The target is 4a-hydroxytetrahydrobiopterin dehydratase from Sediminibacterium.

Target sequence: MKCLNADEVIKHMTVLDPSWELHVNAIQRKFVFKDFKNAFSFMSAVAAIAEKLNHHPDWTNNYNTVIIKLNTNDLGCLTELDFIFAREIDILN

Starting antibody Fv, numbered sequentially along each chain: VH: QVQLQQSGAELMKPGASVKISCKATGYTITSYFLEWVKQRPGHGLEWIGEILPLIGKAHYNEKFKGKATFTADKSSNTAYMQLSSLTSEDSAVYYCARLRGSSSLDGDYWGQGTSVTVSS VL: DIKMTQSPSSMYASLGERVTITCKASQDINNNVNWFQQKPGKSPKTLIYRASNLADGVPSRFSGSGSGQDYSLTISSLEYEDMGIYYCLQGLNDPYTFGSGTKLEIK

Backbone model:
């Protein structure tokens, strides 16, 4: 697993939903739902993806809002795995 | 243009093993789940499992655990499924497919299928 | 395992007729359902992904709808080329599971 350089990150960002934001060595997206039940159902589906990838998000939930932040923490960078995860999340939403 | 090209038809004897290839062109298999699907006449479609080549992680339908084994060769952009201890129940058409592509940008792709026939 | 109960198993319909095929999941699948068409001797072709999104190159007479456990594929005006077998697939939980298929024939 290797850290992506800036050009590679930009290419991967182009295939994601435009709401994904590039942060320092991470990507982040805010999701807003109708109510807490829908937000939690979404989080449960994301958790299933995380287990399949053995790769887990840094995320928060406040009522109907979920903020998901992805990076490869043990490398301190973005890897292809972070972008695979983001694409799987886009499929759910 | 994305294409999944599978290996040709196989005539096999009971108890043998067969290895089916699925070569991708138009994209790099490393970063996408690749699905394997079985279709027997009159039995519809069954999901065998999937592999993510980047991490070498495979997930199998419990029904096929011990029957099917997935591998991938990143350098040739080719995935493989091996079926072991073949019986007549393994006679089917087998598909590789990329079914979990990102939203409307990529779409889904199916290989053309590989017929495996296990003689008595 | 999530069971996908697809109905009907087969049907005849006339050209221009509205056709509806249904799949019921044994639990809430949060729109994680795809619909496929398979013509004789061909690979399956994706028609609808994520319950309601039309795949590229698929005619607009096809549509998908539903939520929770209940999903439908509709052909608004049947054409001769639509003859074939239709499948739903849930992609939420391992093992992913197909419906049993609906054979659509034109009379």
């Amino acid at each position: 697993m290797k850290c992506l350089n800036a050009d590679e990150v930009i290419k991967h960002m182009t295939v994601l939903d435009p709401s994904w934001e590039l942060h320092v060595n991470a990507i982040q997206r805010k999701f807003v739902f109708k109510d807490f039940k829908n937000a939690f159902s979404f989080m449960s589906a994301v958790a299933a993806i995380a287990e399949k990838l053995n790769h887990h998000p840094d995320w928060t939930n406040n009522y109907n809002t979920v903020i998901i932040k992805l990076n490869t923490n043990d490398l301190g960078c973005l890897t292809e795995l972070d972008f695979i995860f983001a694409r799987e999340i886009d499929i759910l939403n | 243009q994305v294409q999944l090209q599978q290996s040709g038809a196989e005539l096999m004897k009971p108890g043998a093993s067969v290895k089916i290839s699925c070569k991708a062109t138009g994209y790099t298999i490393t970063s996408y789940f690749l699905e394997w699907v079985k279709q027997r006449p009159g039995h519809g479609l069954e999901w065998i499992g999937e592999i993510l080549p980047l991490i070498g992680k495979a997930h199998y339908n419990e029904k096929f655990k011990g029957k099917a084994t997935f591998t991938a060769d990143k350098s040739s952009n080719t995935a493989y499924m091996q079926l072991s201890s073949l019986t007549s129940e393994d006679s089917a058409v087998y598909y590789c497919a990329r079914l979990r592509g990102s939203s409307s940008l990529d779409g889904d792709y199916w290989g053309q299928g590989t017929s495996v026939t296990v003689s008595s | 395992d999530i069971k996908m109960t697809q109905s009907p198993s087969s049907m005849y319909a006339s050209l221009g007729e509205r056709v509806t095929i249904t799949c019921k999941a044994s639990q809430d699948i949060n729109n994680n359902v795809n619909w496929f068409q398979q013509k004789p001797g061909k690979s399956p072709k994706t028609l609808i992904y994520r319950a309601s999104n039309l795949a590229d190159g698929v005619p607009s007479r096809f549509s998908g709808s539903g939520s929770g456990q209940d999903y439908s594929l509709t052909i608004s005006s049947l054409e001769y080329e639509d003859m074939g077998i239709y499948y739903c697939l849930q992609g939420l939980n391992d093992p992913y599971t197909f419906g049993s298929g609906t054979k659509l024939e034109i009379k």

All structures and mutation effects described here are computed predictions, and none has been measured.

## Candidate 1: heavy-chain 31 and 102, light-chain 50

Heavy-chain serine 31 to asparagine, heavy-chain serine 102 to tyrosine and light-chain arginine 50 to glycine are together predicted to be harmful. In the starting design, heavy-chain Ser31 in CDR-H1 hydrogen-bonds to target Glu80 and Arg87, the latter through a backbone bond, and rests against target Ile84. Heavy-chain Ser102 in CDR-H3 lies against the same arginine. Light-chain Arg50 in CDR-L2 contacts target Ile91 and hydrogen-bonds to its backbone.

The model cannot place the mutant reliably, so its contacts are unknown. Crowding at either serine site or loss of the arginine side chain could be responsible. The starting design remains the running best.

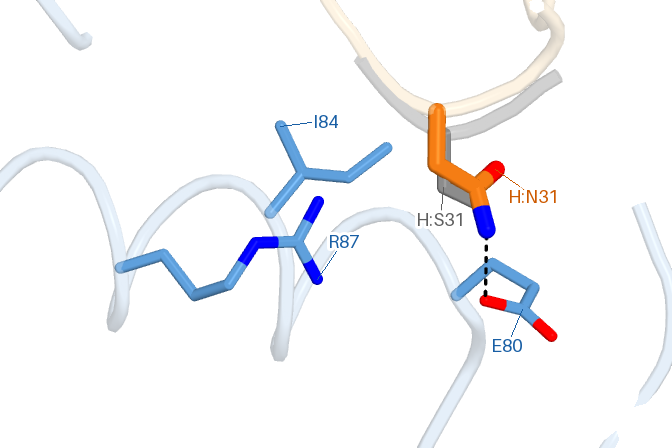
Heavy-chain serine 31 to asparagine near target Glu80, Ile84 and Arg87, with the old side chain gray, the new one orange and target residues blue. Here and below, any dashes link polar atoms that lie close in one sampled model; only those that persist from model to model count as bonds in the text.

## Candidate 2: heavy-chain 32, light-chain 50

With heavy-chain tyrosine 32 to tryptophan and light-chain arginine 50 to serine, computed binding goes down sharply. Heavy-chain Tyr32 originally lies against target Arg87, and the mutant has no dependable pose to compare. Tryptophan is bulkier, while serine probably cannot reach target Ile91 as arginine does. Both candidates so far remove light-chain Arg50, which suggests that it matters, but neither isolates it. The mutations are dropped.

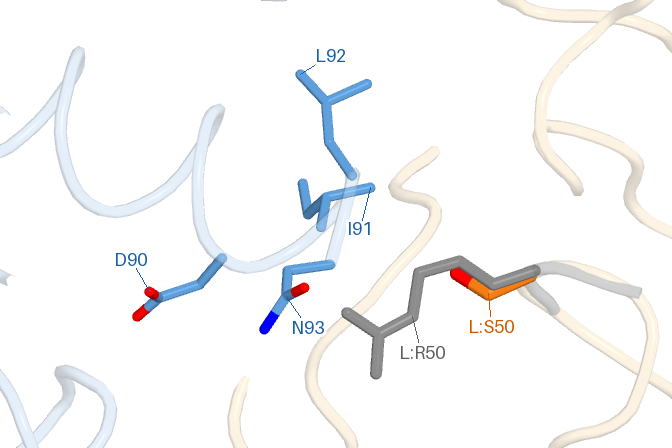
Light-chain arginine 50 to serine, laid onto the earlier design's pose, with target Asp90, Ile91, Leu92 and Asn93.

## Candidate 3: light-chain 32

Light-chain asparagine 32 to leucine, in CDR-L1, is predicted to be helpful. The asparagine only grazes target Leu92, whereas leucine settles against both target Ile91 and Leu92. A nonpolar side chain of similar size plausibly covers this hydrophobic patch better than an amide.

Elsewhere, heavy-chain Asp106 gains contact with target Val15 and a salt bridge to target Arg87, while light-chain Arg50 loses its hydrogen bond to the target Ile91 backbone. This candidate becomes the running best.

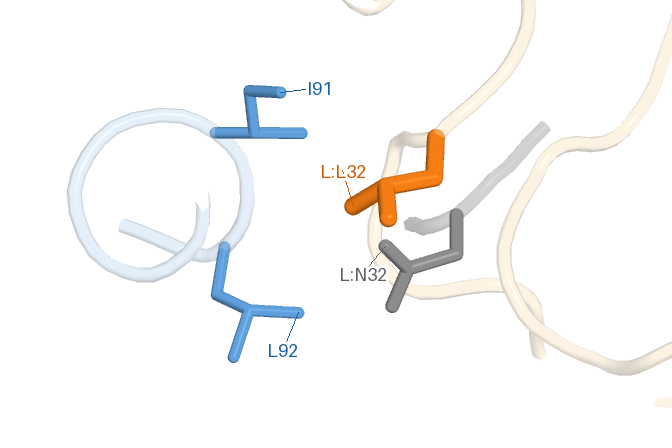
Light-chain asparagine 32 to leucine beside target Ile91 and Leu92.

## Candidate 4: heavy-chain 32

Heavy-chain tyrosine 32 to aspartate is predicted to be harmless, with no clear gain. The ring's contact with target Arg87 disappears, and the new carboxylate sits near the like charge of target Glu88. Heavy-chain Ser31 also loses its hydrogen bond to target Glu80, and heavy-chain Phe33 and Leu52 lose contact with target Lys52 and Ile84, respectively. These changes look unfavorable and do not explain the neutral result. The running best keeps its tyrosine.

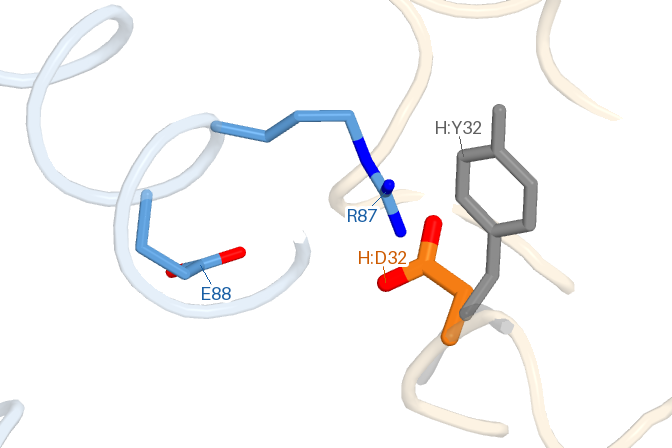
Heavy-chain tyrosine 32 to aspartate with target Arg87 and Glu88.

## Candidate 5: heavy-chain 50

Heavy-chain glutamate 50 to serine makes the antibody less likely to bind, by the model. This CDR-H2 glutamate forms a salt bridge with target Lys52, which the short, neutral serine scarcely reaches. Heavy-chain Leu54 also loses contact with target Ile84, and heavy-chain Asp106 with target Val15 and Arg87. Gains elsewhere, including a hydrogen bond from heavy-chain His59 to the target Lys52 backbone, apparently do not compensate for these losses. Glutamate is retained.

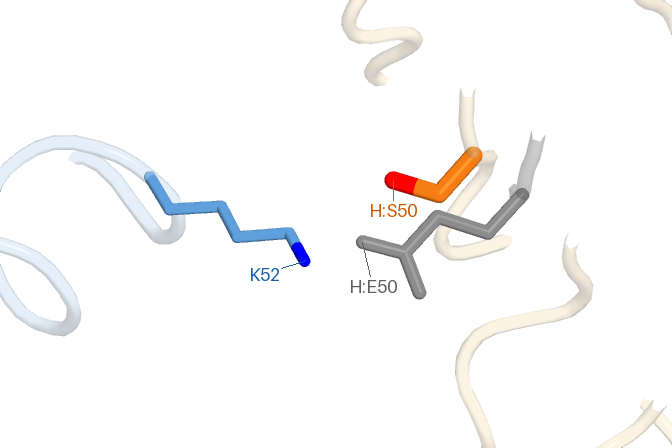
Heavy-chain glutamate 50 to serine next to target Lys52.

## Candidate 6: heavy-chain 50

Heavy-chain glutamate 50 to arginine is predicted to bind far more weakly than the running best. No reliable complex emerges. The mutation replaces a salt-bridge partner of target Lys52 with a larger, positive side chain, so repulsion and crowding are likely causes. That reading fits the milder penalty for serine, which only removes the attraction. The running best is unchanged.

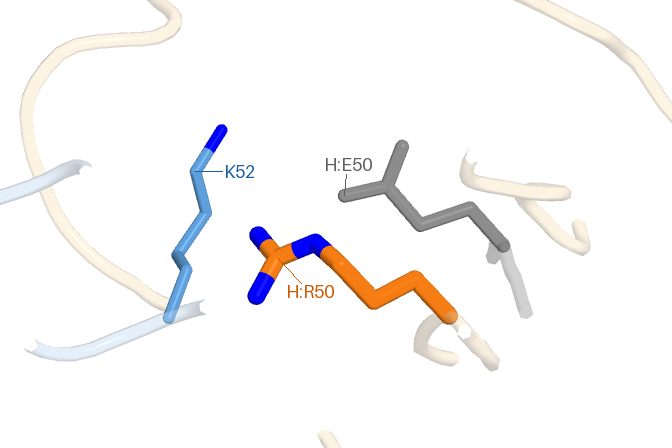
Heavy-chain glutamate 50 to arginine with target Lys52.

## Candidate 7: heavy-chain 50, light-chain 92 and 96

Computed binding goes down when heavy-chain glutamate 50 to aspartate is combined with light-chain leucine 92 to phenylalanine and light-chain tyrosine 96 to glycine. The aspartate keeps the salt bridge to target Lys52. In CDR-L3, the phenylalanine trades a marginal contact with target Leu92 for one with target Ala45, and the glycine gives up the tyrosine's hydrogen bond to target Lys52.

Heavy-chain Arg100 now lies near that lysine's like charge, and heavy-chain Leu54 and Asp106 lose the same contacts as in candidate 5. Preserving the salt bridge is therefore not sufficient, although no single mutation can be blamed. None is carried forward.

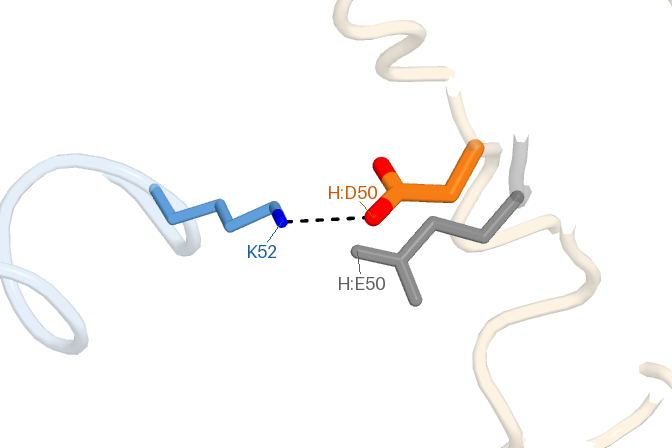
Heavy-chain glutamate 50 to aspartate beside target Lys52.

## Candidate 8: heavy-chain 54

Heavy-chain leucine 54 to proline is predicted to be very harmful. The CDR-H2 leucine nestles among target Met1, Glu80, Leu81 and Ile84, a largely nonpolar surface, and the mutant's placement is too uncertain to interpret. Proline has less reach and restricts the backbone, so it may both uncover this surface and distort the loop. Leucine stays.

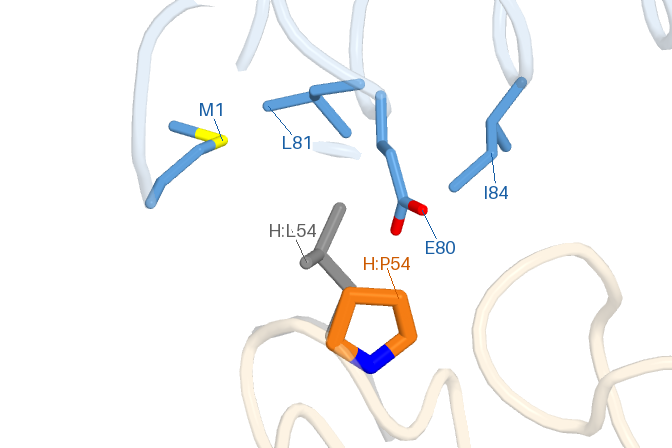
Heavy-chain leucine 54 to proline among target Met1, Glu80, Leu81 and Ile84.

## Candidate 9: heavy-chain 100

After heavy-chain arginine 100 to asparagine, the antibody is much less likely to bind, by the model. In the running best, this CDR-H3 arginine forms a salt bridge with target Glu88 and lies along target Ile91. The mutant yields no trustworthy pose. Asparagine has neither the charge nor the length of arginine, and probably sustains neither interaction. The mutation is discarded.

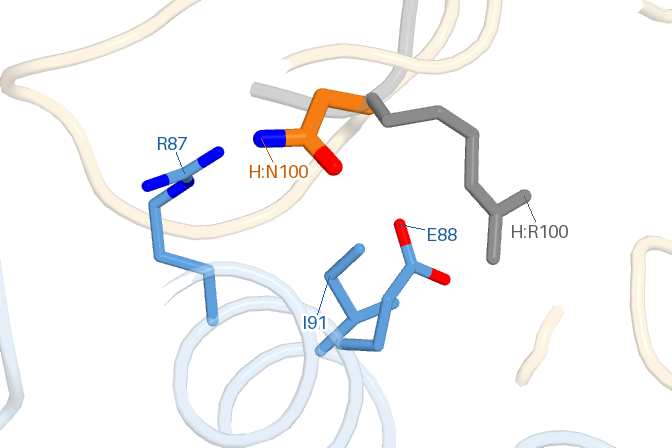
Heavy-chain arginine 100 to asparagine with target Arg87, Glu88 and Ile91.

## Candidate 10: light-chain 94

Computed binding goes up with light-chain aspartate 94 to glutamate. Both acids form a salt bridge from CDR-L3 to target Lys52, but glutamate also rests against the lysine. Its extra methylene plausibly allows a snugger fit while preserving the charge pairing. This candidate, which also carries light-chain Leu32, becomes the running best.

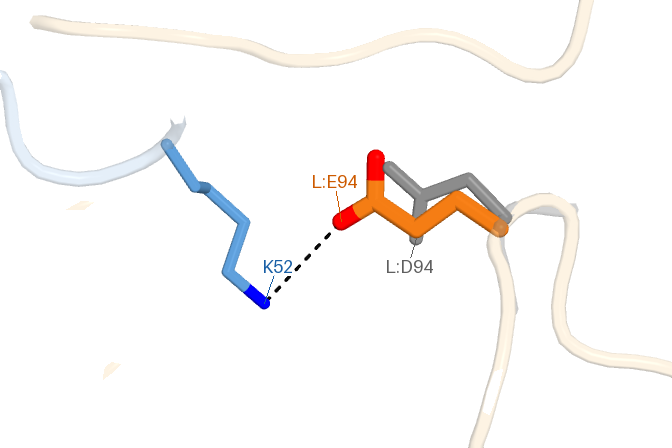
Light-chain aspartate 94 to glutamate next to target Lys52.

## Candidate 11: heavy-chain 32 and 33

The candidate with heavy-chain tyrosine 32 to glutamine and phenylalanine 33 to tyrosine is predicted to bind much more weakly. Glutamine only brushes target Arg87. The new tyrosine keeps the phenylalanine's contacts with target Lys52 and Glu88 but loses target Leu53, perhaps because a hydroxyl is poorly suited to that nonpolar neighbor.

Heavy-chain Ser31 gains contact with target Ile84, while heavy-chain Arg100 and Asp106 lose contact with target Ile91 and Val15, respectively. The effects of the two mutations cannot be separated, and neither is kept.

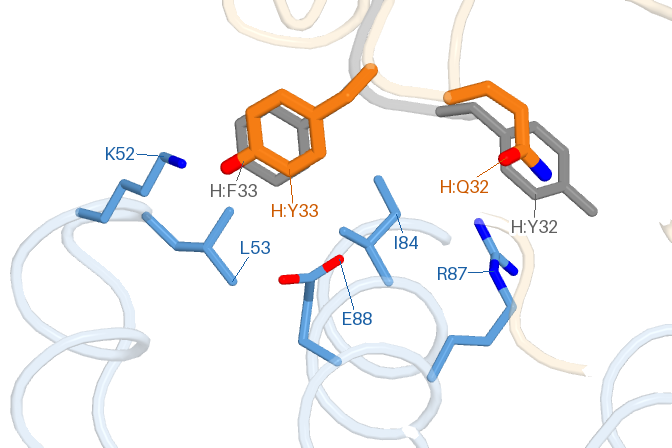
Heavy-chain phenylalanine 33 to tyrosine and tyrosine 32 to glutamine, with target Lys52, Leu53, Ile84, Arg87 and Glu88.

## Candidate 12: heavy-chain 102

Heavy-chain serine 102 to alanine is predicted to be harmful. The serine lightly touches target Val15, Arg87, Asp90 and Ile91, whereas alanine makes no consistent contact. Heavy-chain Arg100 again loses target Ile91, and heavy-chain Asp106 loses target Val15, although heavy-chain Ser31 and Lys57 gain contacts elsewhere. Because the serine's own contacts are faint, its hydroxyl may act mainly by helping to position CDR-H3. Serine is retained.

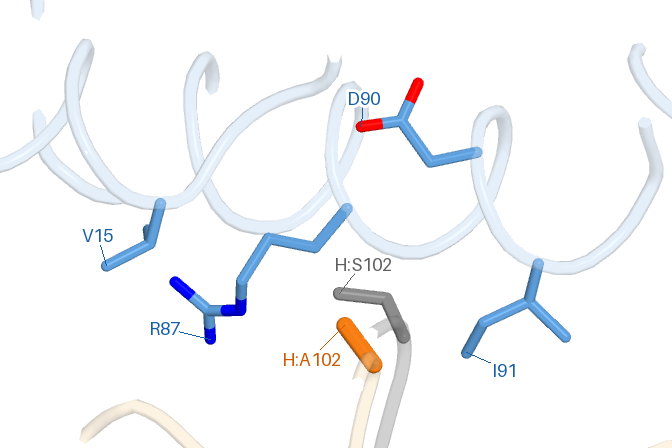
Heavy-chain serine 102 to alanine near target Val15, Arg87, Asp90 and Ile91.

## Candidate 13: heavy-chain 32

With heavy-chain tyrosine 32 to serine, computed binding goes down. Serine gives up the contact with target Arg87 and just grazes target Ile84. The hydrogen bond from heavy-chain Ser31 to target Glu80 is lost, as is the contact between heavy-chain Arg100 and target Ile91. Heavy-chain Leu105 replaces Asp106 against target Val15.

Loss of the ring cannot be the whole explanation, since aspartate is tolerated here in candidate 4. The accompanying changes in CDR-H3 may contribute. The running best stands.

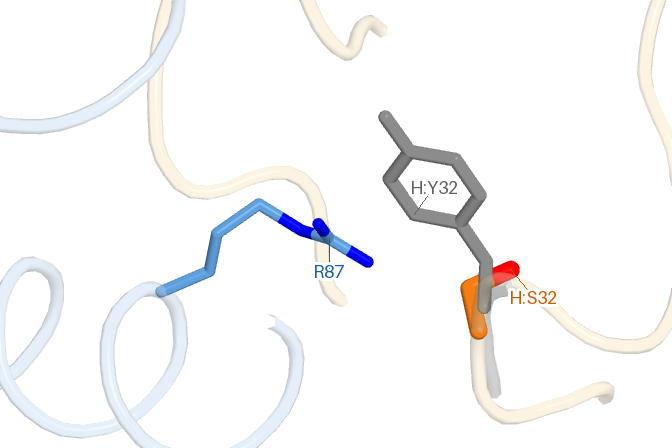
Heavy-chain tyrosine 32 to serine with target Arg87.

## Candidate 14: heavy-chain 101, 103 and 108

Heavy-chain glycine 101 to serine, serine 103 to asparagine and aspartate 108 to threonine together make the antibody more likely to bind, by the model. All three lie in CDR-H3. Position 101 remains at the edge of target Ile91, and position 108 has no stable target contact before or after. The asparagine turns a faint contact with target Val15 into a hydrogen bond to its backbone, consistent with the longer reach of an amide.

Heavy-chain Arg100 also closes against target Glu88, and heavy-chain Ser102 against target Asp90 and Ile91. The loop appears better seated, but credit belongs to the set as a whole. All three mutations enter the running best.

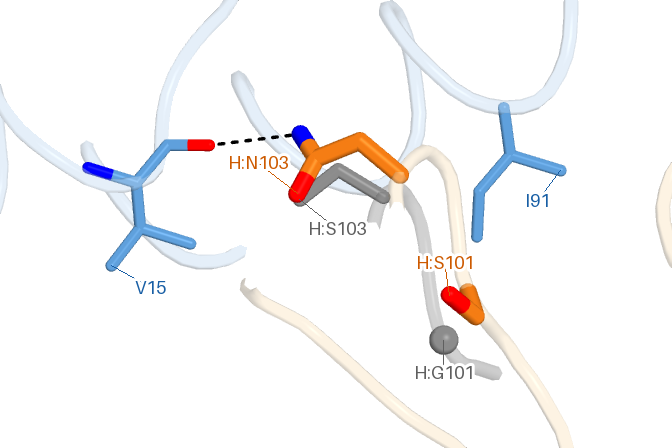
Heavy-chain serine 103 to asparagine and glycine 101 to serine, with target Val15 and Ile91.

## Candidate 15: heavy-chain 28 and 101

Adding heavy-chain threonine 28 to serine and serine 101 to glutamine gives a design that is predicted to bind more tightly. Neither residue at position 28, in CDR-H1, contacts the target consistently, and the glutamine only skims target Ile91, as the serine did. Heavy-chain Arg100 loses its close packing with target Glu88 but keeps the salt bridge. The contacts do not account for the gain. Both mutations are carried forward.

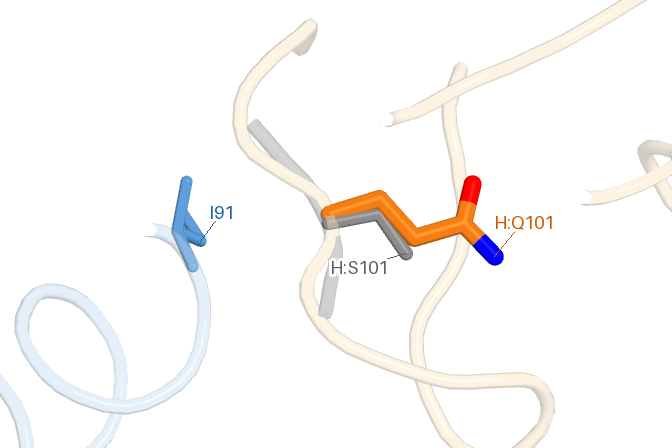
Heavy-chain serine 101 to glutamine beside target Ile91.

## The resulting design

Candidate 15 is the best design overall: VH: QVQLQQSGAELMKPGASVKISCKATGYSITSYFLEWVKQRPGHGLEWIGEILPLIGKAHYNEKFKGKATFTADKSSNTAYMQLSSLTSEDSAVYYCARLRQSNSLDGTYWGQGTSVTVSS VL: DIKMTQSPSSMYASLGERVTITCKASQDINNLVNWFQQKPGKSPKTLIYRASNLADGVPSRFSGSGSGQDYSLTISSLEYEDMGIYYCLQGLNEPYTFGSGTKLEIK

It differs from the start by heavy-chain Ser28, Gln101, Asn103 and Thr108 and light-chain Leu32 and Glu94. The model is confident in its interface and predicts much tighter binding than for the starting design.

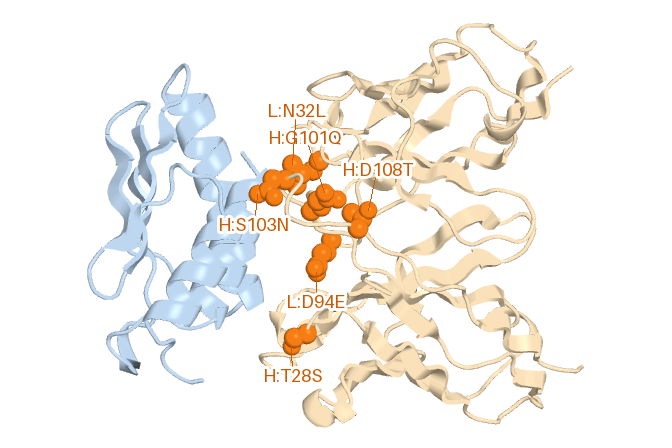
The whole final complex, with the target pale blue, the antibody pale orange and side chains that differ from the start as orange spheres.

## What the predictions favor

At target Lys52, the predictions favor acidic partners with reach, namely glutamates at heavy-chain 50 and light-chain 94, supported by a hydrogen bond from light-chain Tyr96. At target Glu88, they favor a long, positive side chain, supplied by heavy-chain Arg100.

Nonpolar target surfaces call for nonpolar residues. Heavy-chain Leu54, with Phe33, Leu52 and Ile55, covers the area around target Leu53, Leu81 and Ile84, while light-chain Leu32 covers target Ile91 and Leu92. Polar side chains engage exposed target backbone: heavy-chain Asn103 at Val15, light-chain Asn30 at Leu92, and light-chain Arg50 at Asp90, Ile91 and Asn93. Their individual contributions are untested. Serine is favored over alanine at heavy-chain 102, and tyrosine remains a sound choice at heavy-chain 32, although aspartate is tolerated.

Within the heavy chain, the predictions argue against removing or reversing the charge at 50, proline at 54, a short neutral residue at 100 and serine at 32. Combinations that remove light-chain Arg50 or Tyr96, or add a hydroxyl to heavy-chain Phe33, are also disfavored, with less certainty about which mutation is responsible.